Side-chain swaps in a nanobody against DivK

The nanobody covers a mostly helical surface of DivK, a two-component cell cycle response regulator from Sphingobacteriaceae. Nonpolar side chains lie there among acidic ones, with a loop alongside.

Target sequence: MDSKTVLLFDDDIQILEVCTMILEFAGYTVVTSANVVDVVAQVTTANPDVIIMDNWIPDIGGIRATQLIKQHLKLVNIPVVYISANSNIEILSKEAGADCFLAKPFNIDQLEKVIGELITKC

Starting nanobody: ELQLVESGGGLVQAGGSLTVSCAASGRTTSGFNLGWSRQAPGKERELVAVITVGGSTNYADTVKGRFTISRDNAKNTLYLQMNSLKPEDTAMYYCAARDLSPGRKKYWGQGTQVTVSG

Here is the predicted structure of the unmutated complex.
């Protein structure tokens, strides 16, 4: 009855479609956004159990968007997975303050594992 | 109402190849994301391959490089080509569809058995 909600930020339509399909088949509710124009409002409205944040998302970018989430007292405890094709993703993830990272390209089981582990730790 | 029927399962020796098919009826699948799941005896059902409306594909690590998902919208059919089969691939294979419209209904077939011996 109570499916967990994943909020996904990525402006790549193919990533949005593939991730949504994988996560919905795994039983999650998925909310997507192609931008971070007002990321605090977006996260507050979606009330997600986990956030997936792309590094190259338009406007302020993934690093700053994640920092804003982690600086907000009501949102700081929502786990954030940082995603990127950049070989320095671990460094970028730490700079953003994300809880985990997932390198692109990723497989079905990699995405399911990362999300499942973060949701169960909450 | 979309209906999905799998076929093409059977017994095959390890190292062999097999193609399973999923015929759809009642609606066209061109607006659906499609996928293959499998369930081995005593195990949870696992998603092994997906193909989106736009044609993007993704696979589980355990099948990547060996399995190929494809769709033929004109025939309203989804395929899974399985190469280099292993005994661990033995499972009931289910096709699945996810409607992109509001309400996002899920559809499943009844499955086709694939058994890999040796």
């Amino acid at each position: 009855m109570d499916s967990k909600t994943v909020l996904l930020f990525d402006d790549d339509i193919q990533i949005l479609e593939v991730c949504t399909m994988i996560l919905e088949f795994a039983g999650y509710t998925v909310v997507t956004s192609a931008n971070v124009v007002d990321v605090v409002a977006q996260v507050t409205t979606a009330n997600p159990d986990v956030i997936i944040m792309d590094n190259w998302i338009p406007d302020i970018g993934g690093i700053r968007a994640t920092q804003l989430i982690k600086q907000h007292l009501k949102l700081v405890n929502i786990p954030v997975v940082y995603i990127s094709a950049n070989s320095n993703i671990e460094i970028l993830s730490k700079e953003a303050g994300a809880d985990c990272f997932l390198a692109k390209p990723f497989n079905i089981d990699q995405l399911e594992k990362v999300i499942g582990e973060l949701i169960t730790k909450c | 109402e979309l209906q999905l029927v799998e076929s093409g399962g059977g017994l095959v020796q390890a190292g062999g190849s097999l193609t399973v098919s999923c015929a759809a009826s009642g609606r066209t699948t061109s607006g659906f994301n499609l996928g293959w799941s499998r369930q081995a005896p005593g195990k949870e059902r696992e998603l092994v391959a997906v193909i989106t409306v736009g044609g993007s594909t993704n696979y589980a690590d355990t099948v990547k490089g060996r399995f190929t998902i494809s769709r033929d919208n004109a025939k309203n059919t989804l395929y899974l080509q399985m190469n280099s089969l292993k005994p661990e691939d033995t499972a009931m294979y289910y096709c699945a569809a996810r409607d992109l419209s509001p309400g996002r209904k899920k559809y499943w077939g009844q499955g086709t058995q694939v058994t890999v011996s040796g």

All structures and binding effects described here are computed predictions, not measurements. Residues are numbered sequentially along each chain, not by an antibody scheme. Each candidate is built on the best design so far, called the template, and compared with it.

The first candidate carries T29I in CDR1, where the threonine has no lasting contact with DivK. This swap is expected to leave affinity about intact. Isoleucine finds no steady partner either, which probably explains the tie, and the template stays.

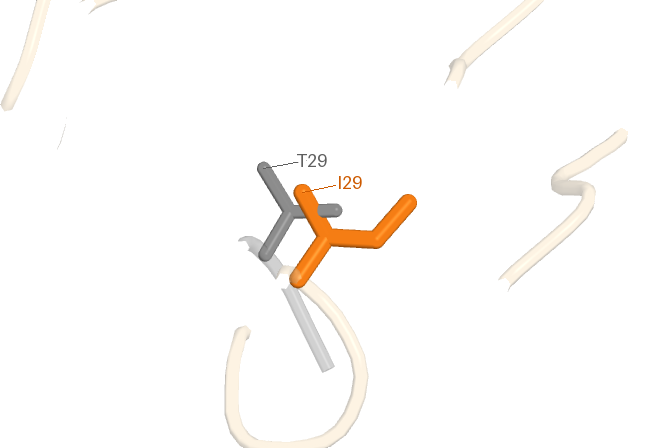
T29I, with the old side chain gray and the new one orange; target residues, blue in other close-ups, are too distant to draw. Dashes in these pictures mark polar contacts in a single prediction; only those that persist from model to model count as bonds in the text.

T52K and N58Y come together in CDR2. T52 rests on target E17 and V18, while N58 lies against target V18, I22, N107 and I108 and hydrogen-bonds to the backbone of F106 and I108. The complex is predicted to form about as readily, so neither swap is kept. The nanobody sits differently, however, with K52 forming a salt bridge to target E24 and Y58 leaning on that same glutamate. The tie therefore says little about either swap in the original orientation.

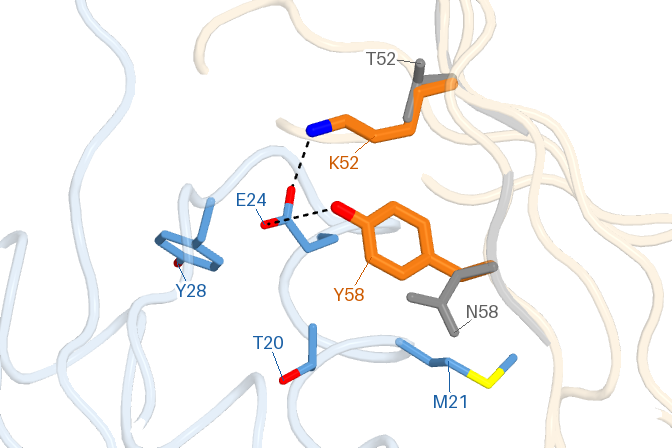
T52K and N58Y near target T20, M21, E24 and Y28, with the old binder laid onto the new pose.

L34V shortens a residue that only grazes target M21, and N58D changes the asparagine bonded to the target backbone. Predicted affinity is far lower, and no reliable binding arrangement emerges. Aspartate cannot donate the amide's hydrogen bonds and brings negative charge to an acidic surface, but L34V may share the blame.

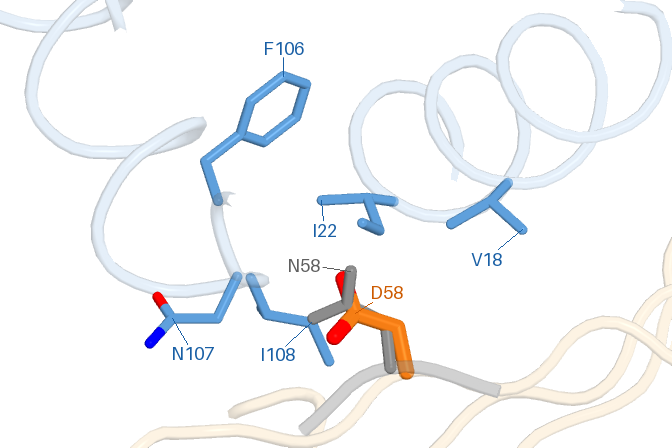
N58D with target V18, I22, F106, N107 and I108.

Next, T52I replaces the threonine on target E17 and V18, and G54S replaces a glycine that skims E17. In computed affinity, this candidate comes out ahead. I52 keeps the threonine's partners and reaches target Q14, which S54 also brushes, while binder L47 leaves target F25. Broader packing may explain the gain, though neither swap is tested alone. Both enter the template.

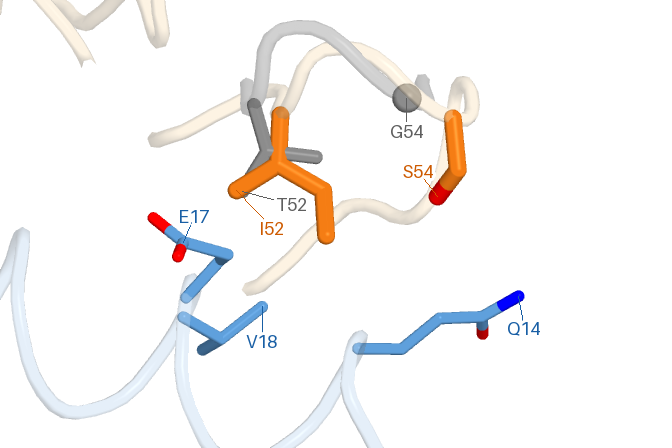
T52I and G54S with target Q14, E17 and V18.

In CDR3, R98Q removes an arginine that lies across target M21, E24 and F25 and forms a salt bridge with E24. Modelled binding seems stronger than for the template, and the swap is carried forward. Q98 hydrogen-bonds to E24 and still meets F25, while binder R104 gains packing against E24. The site may suit a shorter, neutral side chain well enough to outweigh a lost salt bridge.

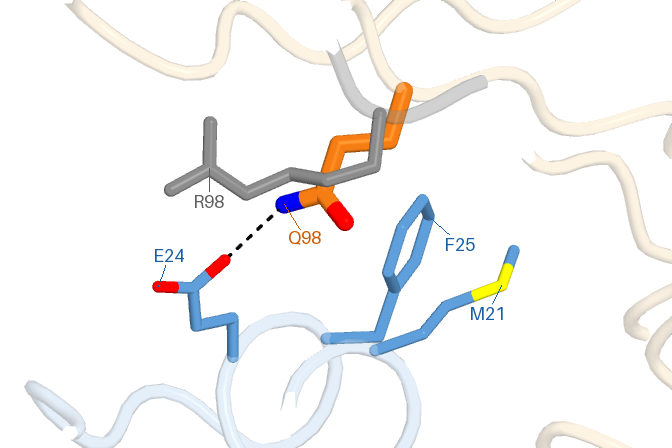
R98Q with target M21, E24 and F25.

I52T gives up the isoleucine on target Q14, E17 and V18, while Q98L replaces the glutamine at target E24 and F25. Together they are expected to raise affinity, and this candidate becomes the template. L98 spreads over target T20, M21, E24 and F25. Binder T52 and S54 now hydrogen-bond to target E17, and binder N33 bonds to its backbone. The benefit could come from nonpolar packing, from this polar network, or from both.

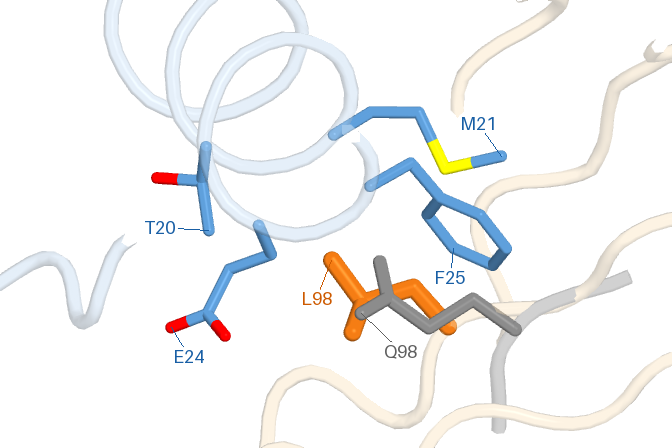
Q98L with target T20, M21, E24 and F25.

S54G removes the serine that holds target E17 through both side chain and backbone, and A97V enlarges a residue at the fringe of target F25. The complex is predicted to form far less readily, with no dependable placement. Losing the hydroxyl may loosen the network around E17, but the starting design also has glycine here, so crowding by valine is plausible too.

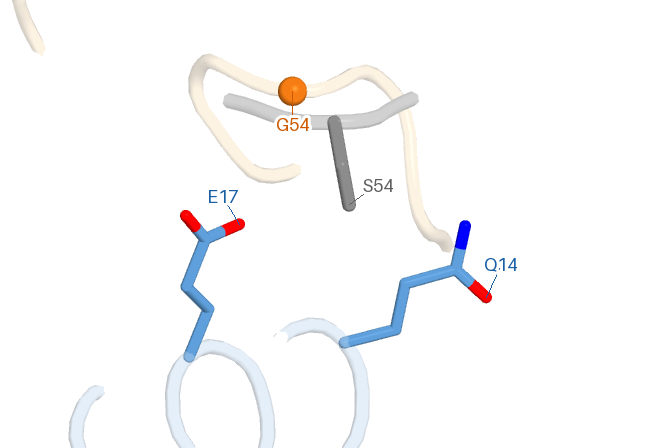
S54G with target Q14 and E17.

N33R alone changes the asparagine that bonds to the backbone of target E17 and rests on M21. Afterward, computed affinity is much lower. Arginine lies against target T20 and M21 without that bond. Binder S54 loses its backbone bond to E17 while gaining a bond to target Q14, and binder R104 lets go of the backbone of target V30. A long side chain here seems to disturb its neighbors, even with a charge that complements the surface.

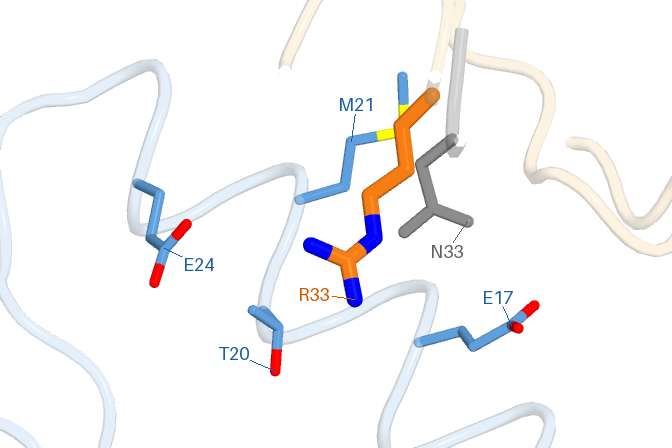
N33R with target E17, T20, M21 and E24.

S56Y replaces a serine bonded to target Q14, and K106D replaces a lysine that touches target E24 and F25 and bonds to the E24 backbone. The candidate's predicted affinity comes out far behind. Y56 covers target Q14 and V18, D106 retains only F25, and binder N58 and R104 lose some packing. A carboxylate near E24, unable to donate the lysine's bond, is the likelier culprit.

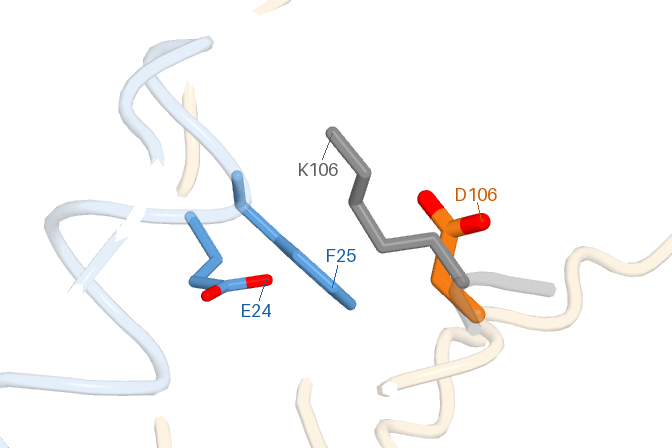
K106D with target E24 and F25.

R104Y exchanges an arginine that contacts target T20, forms a salt bridge with E24 and bonds to the V30 backbone. Modelled binding seems about level with the template, which keeps R104. Tyrosine lies against all three target residues, so its ring may repay in packing what is lost in polar bonds.

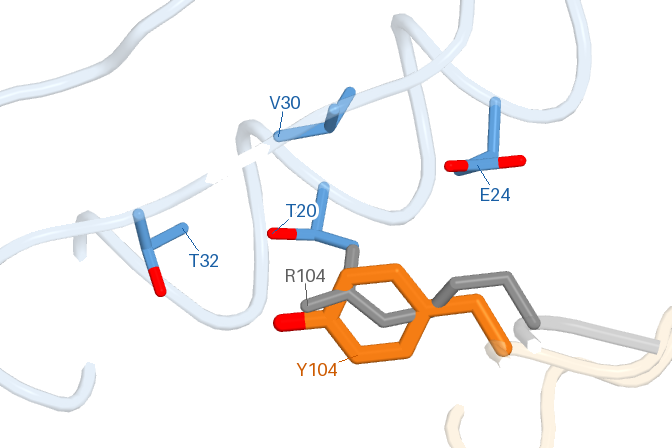
R104Y with target T20, E24, V30 and T32.

N33Y and A96W put aromatic rings in place of the asparagine at target E17 and M21 and the alanine against target F25. The pair is expected to lower affinity sharply. No trustworthy complex is available to inspect, but one or both rings may be too large for the space.

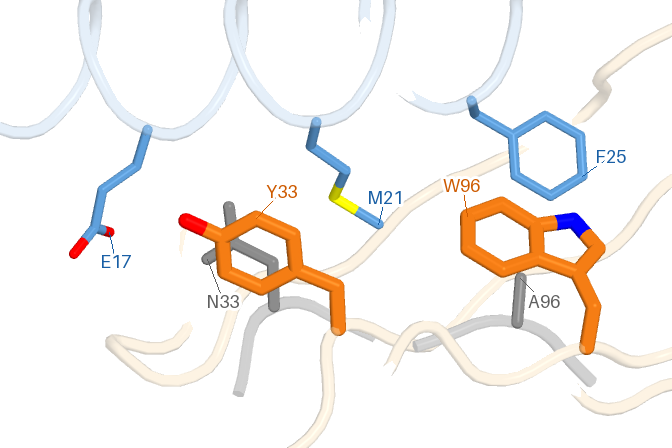
N33Y and A96W with target E17, M21 and F25.

L98Q changes the leucine spanning target T20, M21, E24 and F25, and K106L changes the lysine bonded to the E24 backbone. In the prediction, the complex forms much less readily. Q98 hydrogen-bonds to E24 and the T20 backbone, but L106 makes only glancing contact, and target F25 meets binder S37 and L47 instead of A96. Loss of the lysine's bond may matter, although the swaps are not separated here.

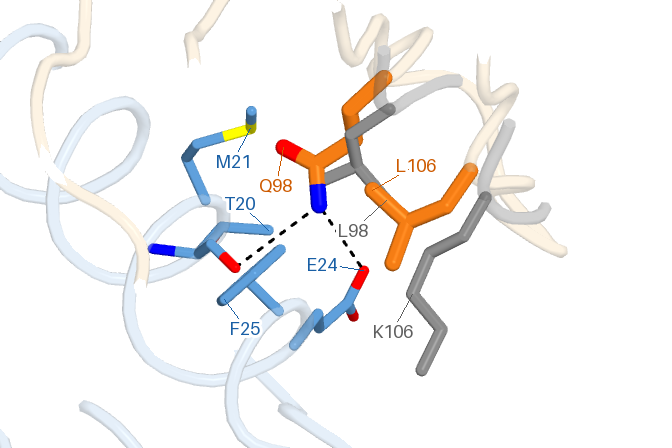
L98Q and K106L with target T20, M21, E24 and F25.

N33W replaces the asparagine at target E17 and M21, while G35R adds a side chain where glycine scarcely reaches M21. Predicted affinity is far lower, and the nanobody finds no convincing position. Added bulk over the methionine probably keeps the surfaces from closing.

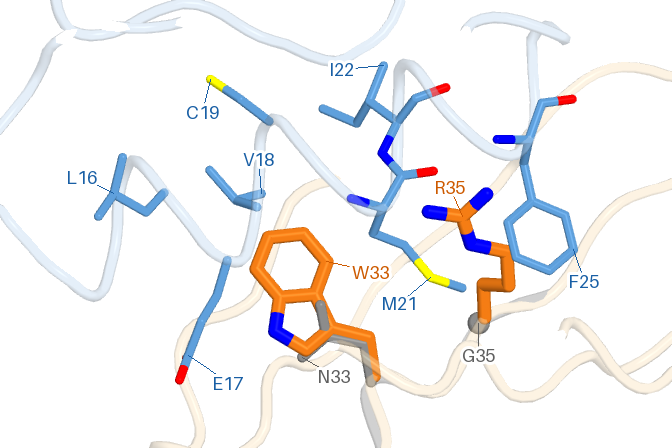
N33W and G35R laid onto the earlier design's pose, near target residues including E17, V18, M21, I22 and F25.

Y107L alters a binder tyrosine in marginal contact with target F25. Computed affinity comes out about even, and the template is unchanged. Leucine is just as peripheral, suggesting that this position contributes little.

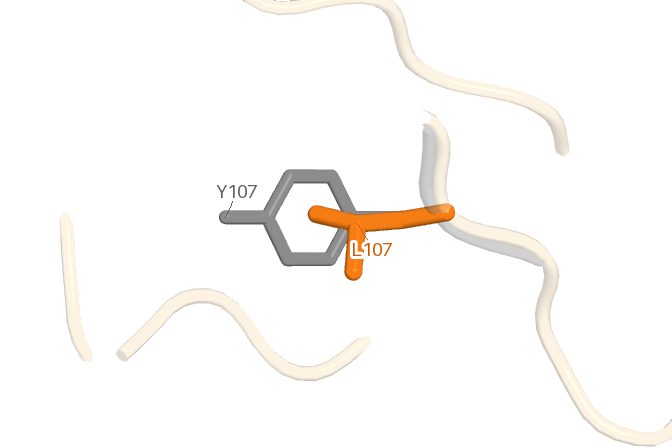
Y107L, with no target residue near enough to draw.

R104Y returns alongside K106I, so both basic residues at target E24 change, the arginine that pairs with its charge and the lysine that bonds to its backbone. Modelled binding seems far weaker than for the template. Y104 touches target T20 and E24, and I106 touches E24 and F25, but the polar bonds are gone. Since R104Y alone is tolerated, the result points to K106I, or to losing both charges at once.

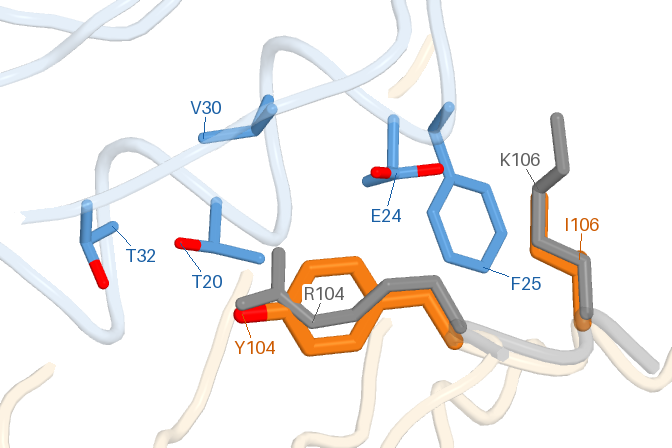
R104Y and K106I with target T20, E24, F25, V30 and T32.

N33M replaces the asparagine bonded to the backbone of target E17, and L34V trims the leucine near target M21. These swaps are expected to lower affinity. M33 contacts E17 and M21 without the bond, binder T52 loses its own bond to E17, and binder N58 no longer rests against target I108. Flexible methionine may fit more easily than the larger residues tried here, yet it cannot stand in for an amide.

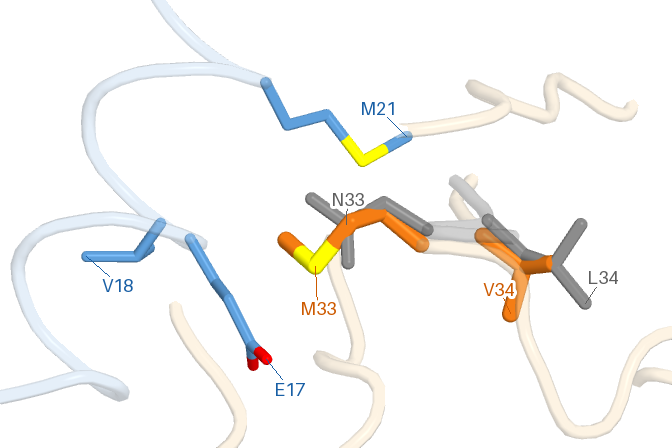
N33M and L34V with target E17, V18 and M21.

L100W enlarges a CDR3 leucine that sits on target E17. The complex is predicted to form about as readily, and leucine stays. Tryptophan reaches target I13, L16, E17 and T20, but binder L98 loses target F25 and binder R104 loses its salt bridge. The gains and losses appear to cancel.

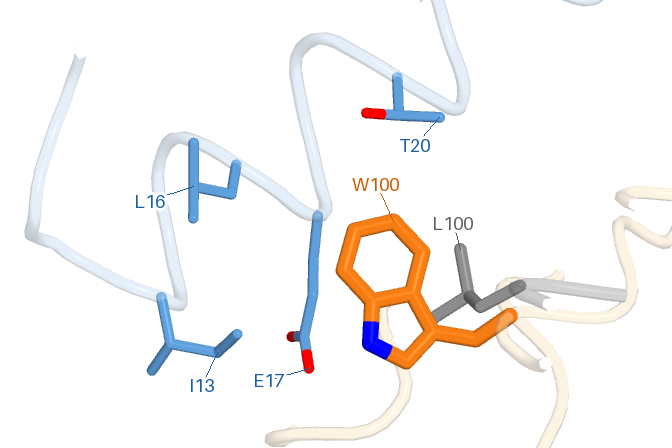
L100W with target I13, L16, E17 and T20.

S56Y and L98Q are now paired, replacing the serine bonded to target Q14 and the leucine across target T20, M21, E24 and F25. Computed affinity is about the same, so neither is adopted. Y56 leans on target Q14 and V18, and Q98 bonds to E24 and the backbone of T20 and M21, while binder K106 loses its packing on E24. Each swap fares badly when paired with a change at K106, which casts further suspicion on losing that lysine, although the two could be offsetting each other here.

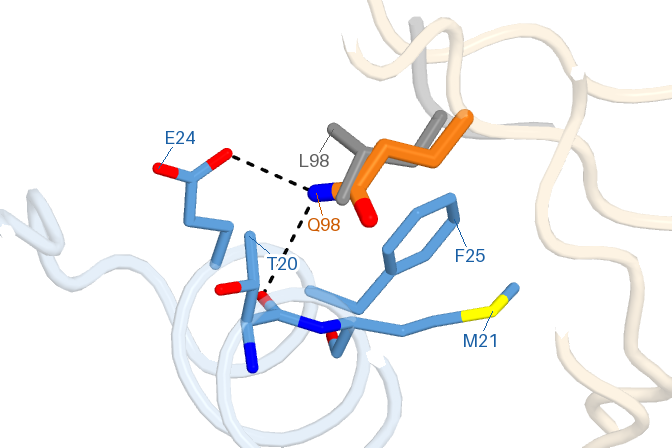
L98Q with target T20, M21, E24 and F25.

N58I and K106M replace side chains that bond to the target backbone, the asparagine at F106 and I108 and the lysine at E24. Predicted affinity comes out behind the template's. I58 touches target V18, I22, F106, N107 and I108, and M106 covers target M21, E24 and F25. F25 also trades binder A96 and L98 for S37, R45 and L47. Wider nonpolar contact apparently does not repay the missing hydrogen bonds.

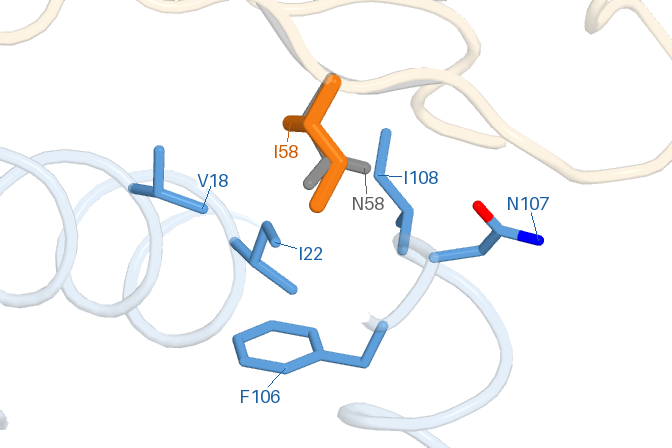
N58I with target V18, I22, F106, N107 and I108.

The best design is the template made by I52T and Q98L. With threonine back at position 52, it differs from the start only by G54S and R98L. It is predicted to bind far better than the start, and its interface is modelled with confidence.

Final nanobody: ELQLVESGGGLVQAGGSLTVSCAASGRTTSGFNLGWSRQAPGKERELVAVITVSGSTNYADTVKGRFTISRDNAKNTLYLQMNSLKPEDTAMYYCAALDLSPGRKKYWGQGTQVTVSG

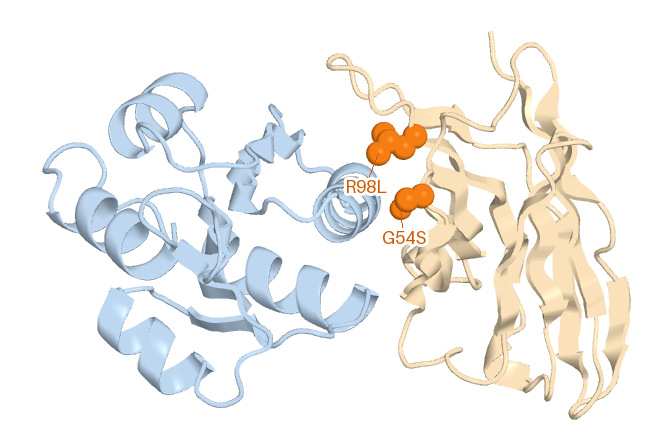
The final complex, with DivK pale blue, the nanobody pale orange and the side chains from G54S and R98L as orange spheres.

The predictions favor a binder that covers DivK's nonpolar patch with modest side chains and surrounds it with hydrogen bonds. Binder L47, V50, A96, L98 and W108 cover target M21, I22, F25 and I108. Position 98 prefers a neutral residue to arginine, with leucine in the best design and glutamine workable. Small hydroxyl residues at binder 52 and 54 suit target E17. Binder N33, N58 and K106 donate bonds to the target backbone and are best retained, with the most direct evidence for N33. Binder 104 accepts arginine or tyrosine, and positions 29, 100 and 107 tolerate the swaps tried without gain. The predictions disfavor bulk at binder 33, and possibly at 35, 96 and 97, as well as candidates that put an acid at 58 or 106 or trade their backbone bonds for aliphatic contact.